User: The target is a fibronectin type III domain-containing protein from Bacillota.

Target sequence: MTTGTLVVTFLNSHFDQKGYVGKYHFILYRVCDPANIIHTFRGQLASGERKSYTVSGLEPGNYYLVGLQLPDPKPGNIRTHPIMIYAGIETVYDVCYLKNSAADID

Starting nanobody, numbered sequentially along the chain: QVQLQESGGGLVQTGGSLRLSCKASGRTSNIDLMAWSRQAPGKQREFVASIDLDDGDTYYSGSVKGRFTVSRDNAKETVYLQMNDLKPEDSAVYYCAAEERRETSGTTLIHLYWGRGTQVTVSS

This is the structural model for those sequences.
Amino acid sequence: MTTGTLVVTFLNSHFDQKGYVGKYHFILYRVCDPANIIHTFRGQLASGERKSYTVSGLEPGNYYLVGLQLPDPKPGNIRTHPIMIYAGIETVYDVCYLKNSAADID
Amino acid sequence: QVQLQESGGGLVQTGGSLRLSCKASGRTSNIDLMAWSRQAPGKQREFVASIDLDDGDTYYSGSVKGRFTVSRDNAKETVYLQMNDLKPEDSAVYYCAAEERRETSGTTLIHLYWGRGTQVTVSS
């Protein structure tokens, strides 16, 4: 089976908020198979900091990258990012901001 | 760099049991998770079960929970899927998968390996 690759980069884009630490919690799963979380991306980034993940060996098809906010998520802060993975192709996806609770960002 | 070989598939009657094995070989020191998936004809491949090789935690799809058990061989690179109370809807090609995780400067490398599959057929 020829597989594809996803390169996802998270960037804390709150450049104007010194001392701000943006937490992220994202899940990747194939469309129509949400119980099968392929990978969970978690971490925290200082303002202007970035973190990249290269996920290779992915079965070609449609995926969702879904942003979750913790510890107190609010409805409407979850973001769903559709991603298509093609055999033998590297797909690059950037998440250019991170939210704390909904009270901090909108 | 990592090869996965499934074995133990076959034909069994409804209500029967089978035990699948998946042996990982090659550069396996960075494998942190192994999993089973299955694909029936005309259907999308679906998750069955996984085991975290660091802490031993296991996860199951709802359709197999209580009937299937994933386990590993300590200090070896083999995981098992014990399938009990088999039903015709369990008929599929069963694939082993493994996740390699490696940290580098500025990125985390995650690579998913897939086996070639073993056929399970459950007759009425």
């Amino acid at each position: 089976m020829t597989t594809g690759t996803l390169v996802v980069t998270f960037l804390n884009s709150h450049f104007d908020q010194k001392g701000y630490v943006g937490k992220y919690h994202f899940i990747l799963y194939r469309v129509c198979d949400p119980a099968n979380i392929i990978h969970t991306f978690r971490g925290q980034l200082a303002s202007g900091e970035r973190k990249s993940y290269t996920v290779s060996g992915l079965e070609p098809g449609n995926y969702y990258l879904v942003g979750l906010q913790l510890p107190d998520p609010k409805p409407g802060n979850i973001r769903t990012h559709p991603i298509m993975i093609y055999a033998g192709i590297e797909t690059v996806y950037d998440v250019c901001y991170l939210k704390n609770s909904a009270a901090d960002i909108d | 760099q990592v090869q996965l070989q499934e074995s133990g598939g076959g034909l069994v009657q409804t209500g029967g049991s089978l035990r699948l094995s998946c042996k990982a070989s090659g550069r396996t020191s960075n494998i942190d998770l192994m999993a089973w998936s299955r694909q029936a004809p005309g259907k999308q491949r679906e998750f069955v079960a996984s085991i975290d090789l660091d802490d031993g935690d296991t996860y199951y799809s709802g359709s197999v929970k209580g009937r299937f058990t994933v386990s590993r061989d300590n200090a070896k690179e083999t995981v098992y899927l014990q399938m009990n109370d088999l039903k015709p809807e369990d008929s599929a090609v069963y694939y082993c998968a493994a996740e390699e995780r490696r940290e580098t400067s500025g990125t985390t490398l995650i690579h998913l390996y897939w086996g070639r599959g073993t056929q399970v057929t459950v007759s009425s």

All structures and binding outcomes here are predicted rather than measured.

The first step is L109E, in the binder's CDR3. What does it do?

Reply: The starting nanobody has no dependable placement on the target, so L109 has no known partners. The change comes out behind in the prediction. With a carboxylate replacing the hydrophobic side chain, the placement stays uncertain and offers no explanation.

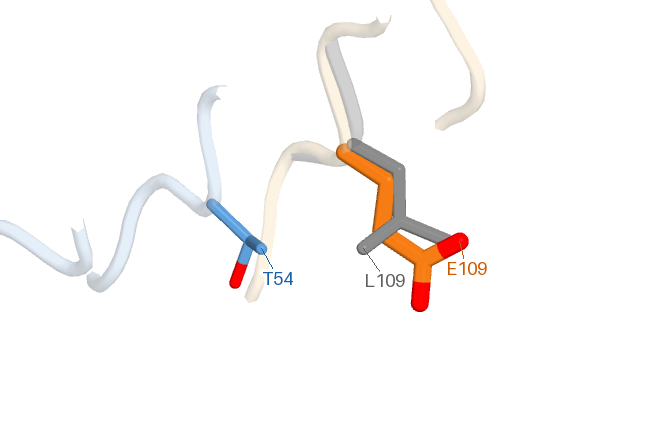
L109E near target T54, with the old side chain gray, the new one orange and target residues blue. Each close-up shows one of several predicted models, with close polar atoms joined by dashes; the description keeps to bonds found in a majority of the models.

User: What about T107V, in the same loop?

Reply: T107 likewise has no reliable contacts. Swapping its hydroxyl for a methyl is a predicted loss, and the binder still finds no settled position.

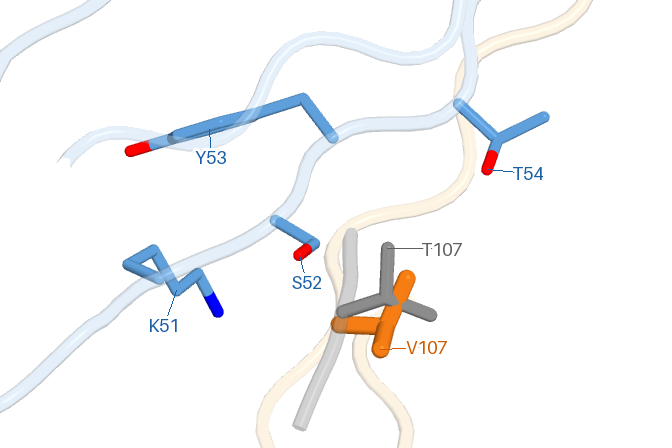
T107V with target K51, S52, Y53 and T54.

User: And T108L next door?

Reply: What T108 touches in the starting design is unclear. The leucine variant is predicted to bind more weakly. It is bulkier and lacks the hydroxyl, but no trustworthy contacts show whether either matters.

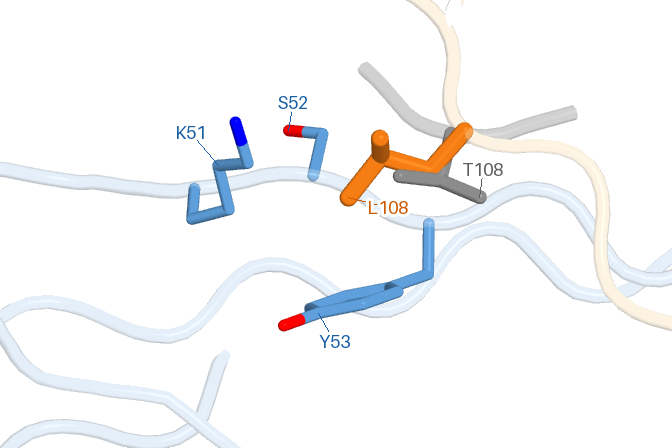
T108L beside target K51, S52 and Y53.

User: How does I110R fare?

Reply: I110, also in CDR3, has no established partner. The modelled interface deteriorates with this long, positive side chain, and the docking remains unresolved.

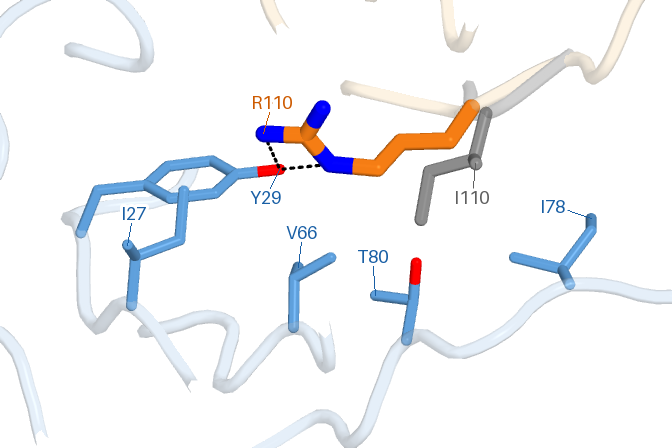
I110R with target I27, Y29, V66, I78 and T80, the old binder overlaid on the new pose.

User: What happens with E99M, near the start of CDR3?

Reply: E99 cannot be assigned contacts either. Methionine comes out behind in the prediction. Removing the negative charge does not settle the binder.

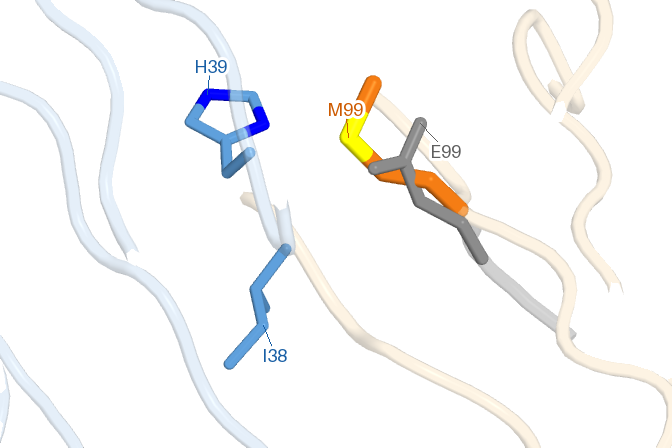
E99M near target I38 and H39.

User: Suppose H111S and L112T are made together?

Reply: Neither CDR3 residue has a defined contact beforehand. The pair of small polar replacements is a predicted loss. The complex stays uncertain, and their effects cannot be separated.

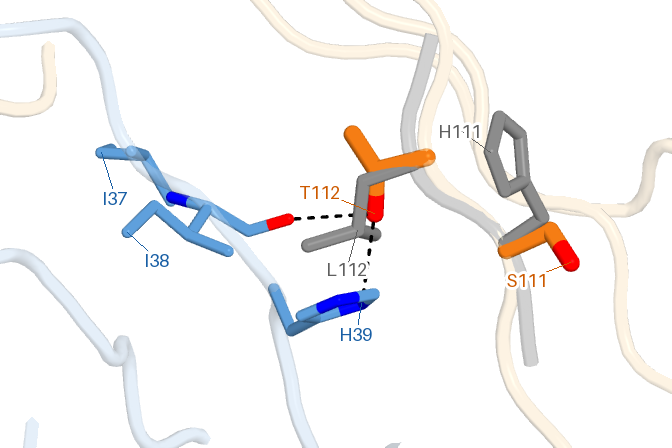
H111S and L112T with target I37, I38 and H39, the old binder superimposed on the new pose.

User: And L112A alone?

Reply: L112's partners are unknown, and trimming it to alanine is predicted to weaken binding. No credible arrangement emerges to explain why.

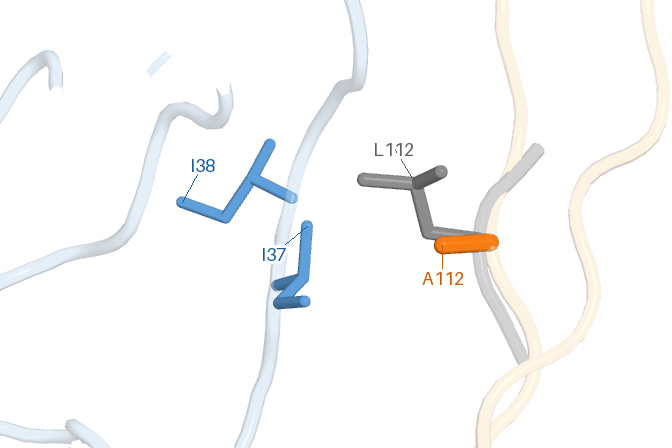
L112A with target I37 and I38, the old binder overlaid on the new pose.

User: What about T107L with L112V?

Reply: Neither original residue is reliably placed against the target. The modelled interface deteriorates. Both replacements are hydrophobic, but the docking is too doubtful to blame either.

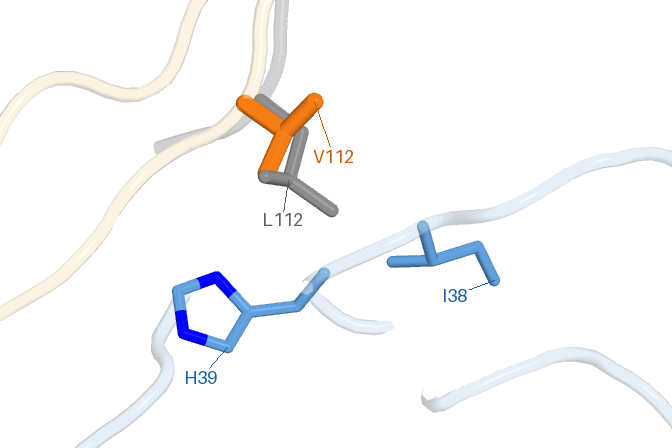
L112V with target I38 and H39, the old binder superimposed on the new pose.

User: What does I110T do?

Reply: I110 still has no identifiable contacts. Threonine, similarly branched but smaller and polar, comes out behind in the prediction. The placement remains unsettled, and the starting design is still the parent sequence.

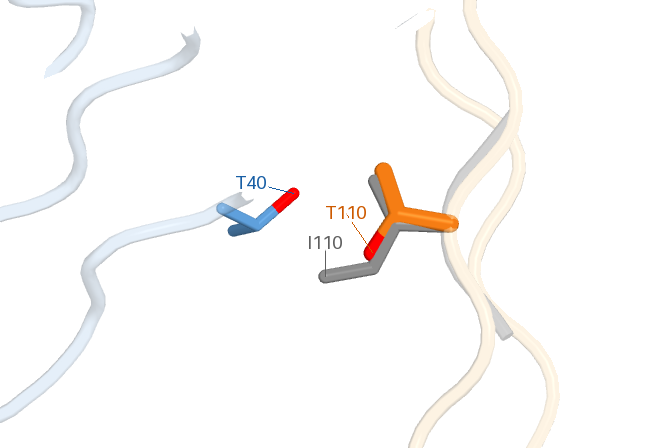
I110T near target T40, the old binder overlaid on the new pose.

User: How about T107E with L112I?

Reply: Again, neither old residue has dependable contacts. This pair is predicted to bind more tightly and becomes the parent sequence. The binder now has a defined position. Its I112 forms a backbone-to-backbone hydrogen bond with target S56 and rests against G57, while its E107 grazes target K51 and S52.

Isoleucine favors an extended backbone, which may help CDR3 lie along this target strand, and glutamate may suit the nearby lysine. Neither change is tested alone, so the credit is shared.

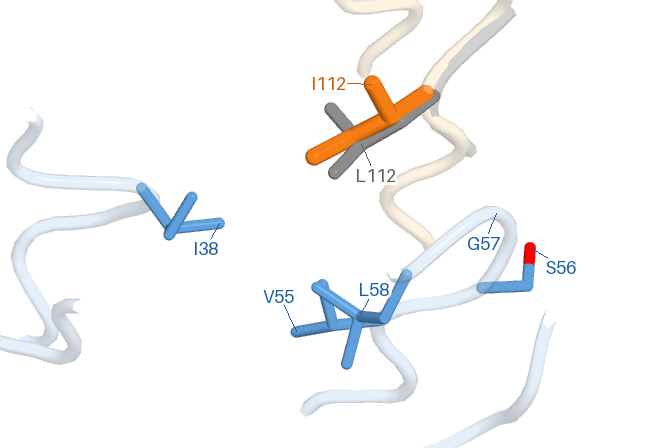
L112I with target I38, V55, S56, G57 and L58.

User: On that parent, what do E99I and H111L do together?

Reply: Binder E99 hydrogen-bonds to target H39, and binder H111 both hydrogen-bonds to and lies against target S56. The result is a large predicted loss, and the defined placement disappears. Neither hydrocarbon side chain can form those hydrogen bonds, a plausible cause, though this step cannot say which change matters more.

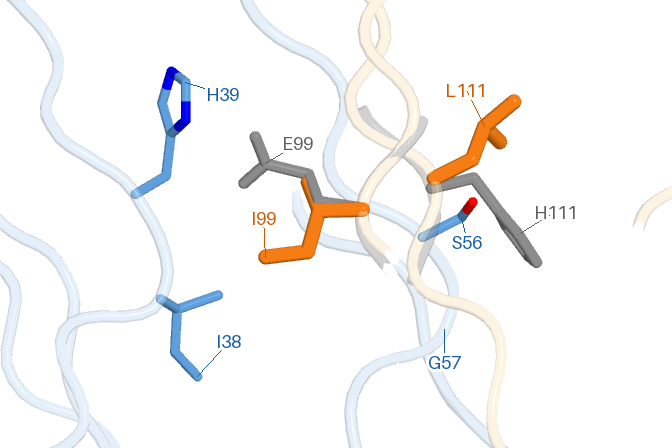
E99I and H111L with target I38, H39, S56 and G57.

User: What about G106N?

Reply: The backbone of G106, in CDR3, hydrogen-bonds to the backbone of target S52. The modelled interface improves, so N106 joins the parent sequence. It keeps the same bond and adds no contact, leaving the gain unexplained. Perhaps asparagine restrains the loop more than glycine while still allowing the shape it needs.

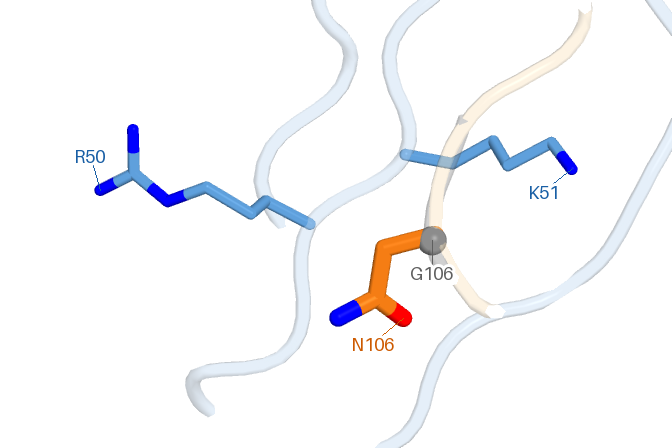
G106N beside target R50 and K51.

User: How does H111F fare?

Reply: H111 still sits against target S56 and hydrogen-bonds to it. Phenylalanine is predicted to bind much more weakly, and the binder no longer docks convincingly. A ring remains but its polar nitrogens are gone, suggesting that histidine's hydrogen bond matters.

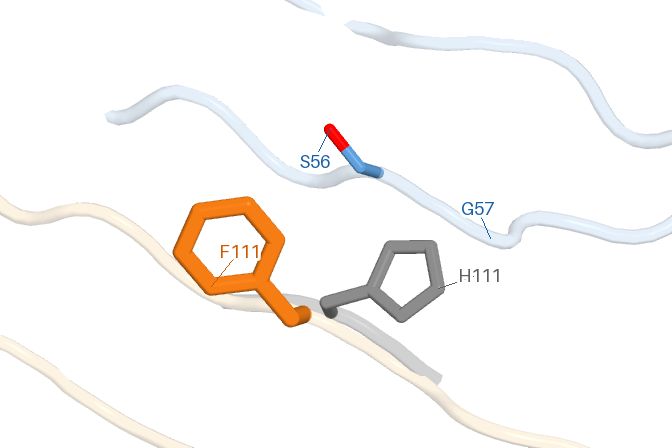
H111F with target S56 and G57.

User: And H111R?

Reply: This replaces the same histidine, with its bond and close fit to target S56. Arginine comes out behind in the prediction, though by less than phenylalanine. The binder stays docked, but R111 only brushes S56. Polarity alone seems insufficient, and histidine's compact shape probably puts its bonding group at the right distance.

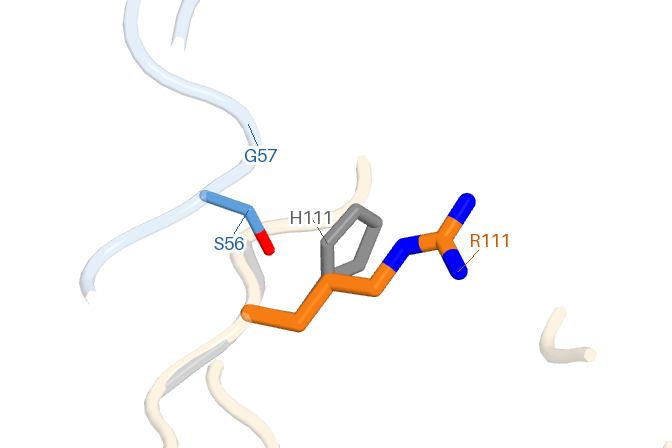
H111R with target S56 and G57.

User: What happens with N106Y?

Reply: N106 holds the backbone hydrogen bond to target S52. With tyrosine, the modelled interface deteriorates sharply. That bond survives, and binder L109 even gains contact with target T54, so the contacts do not account for the loss. A bulky ring may suit this part of the loop less than glycine or asparagine does.

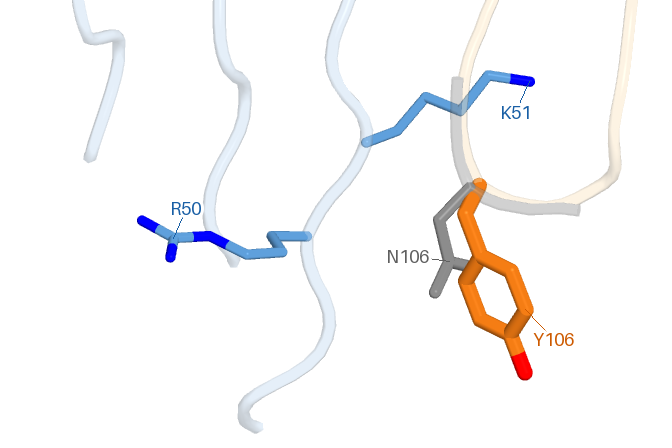
N106Y beside target R50 and K51.

User: And E99R?

Reply: In the current parent sequence, E99 makes only glancing contact with target I38 and H39. Reversing its charge is a large predicted gain, and the change is kept. R99 hydrogen-bonds to the backbone of target I38.

Contacts shift elsewhere too. The backbone of binder R45 gains a hydrogen bond to target R30, binder Y59 meets target A35, and binder W114 settles against target E59. Binder Q44 gives up its packing against target R30 and its bond to the V31 backbone.

Arginine can donate a hydrogen bond to a backbone carbonyl, which glutamate, methionine and isoleucine side chains cannot. That may reseat the nanobody, although methionine and isoleucine were tried on different parents.

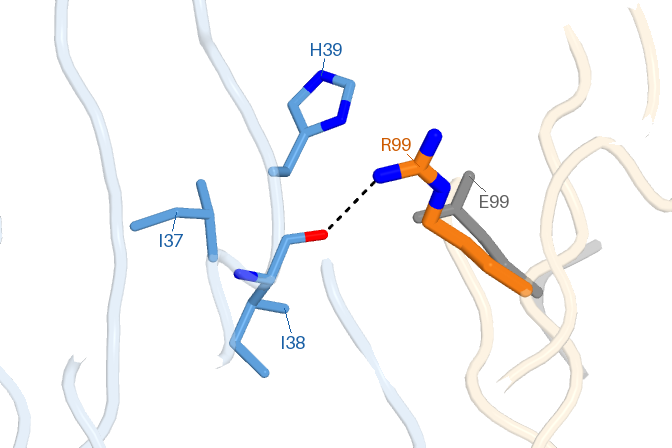
E99R with target I37, I38 and H39.

User: Which design is best overall, and what does this target want?

Reply: The best carries E99R, G106N, T107E and L112I. It has a confidently modelled interface and is predicted to bind much more tightly than the start.

Final sequence: QVQLQESGGGLVQTGGSLRLSCKASGRTSNIDLMAWSRQAPGKQREFVASIDLDDGDTYYSGSVKGRFTVSRDNAKETVYLQMNDLKPEDSAVYYCAARERRETSNETLIHIYWGRGTQVTVSS

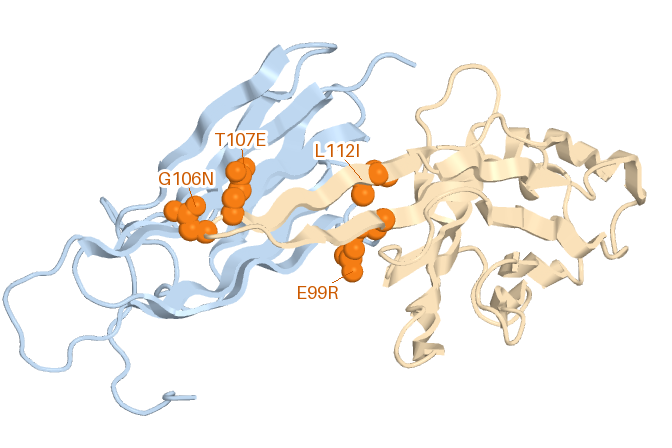
The whole final complex, with the target pale blue, the binder pale orange and side chains that differ from the start as orange spheres.

The predictions favor an extended CDR3 running along the target strand from S52 to S56, held by backbone hydrogen bonds from binder N106, T108, I110 and I112. Polar side chains line one end: binder E103 forms a salt bridge with target K51, T108 hydrogen-bonds to that lysine, and E107 bonds to target T54. Branched hydrophobic ones follow, with binder I110 against target H39 and V55, and I112 against G57.

The predictions also favor histidine at binder position 111 for target S56, arginine at 99 to reach the target I38 backbone, and a small polar residue at 106.

Framework residues, unchanged throughout, complete the modelled interface. Binder Q44 and R45 bond to target R30, and R45 forms a salt bridge with target E59. Aromatic binder F47 covers target A35 and N36, while W114 lies against target M1 and E59.

The clearest changes to avoid are phenylalanine or arginine at 111, tyrosine at 106, and E99I combined with H111L. The early losses at 107 to 110 and at 112 are weaker guidance, since they arise in a binder with no settled placement.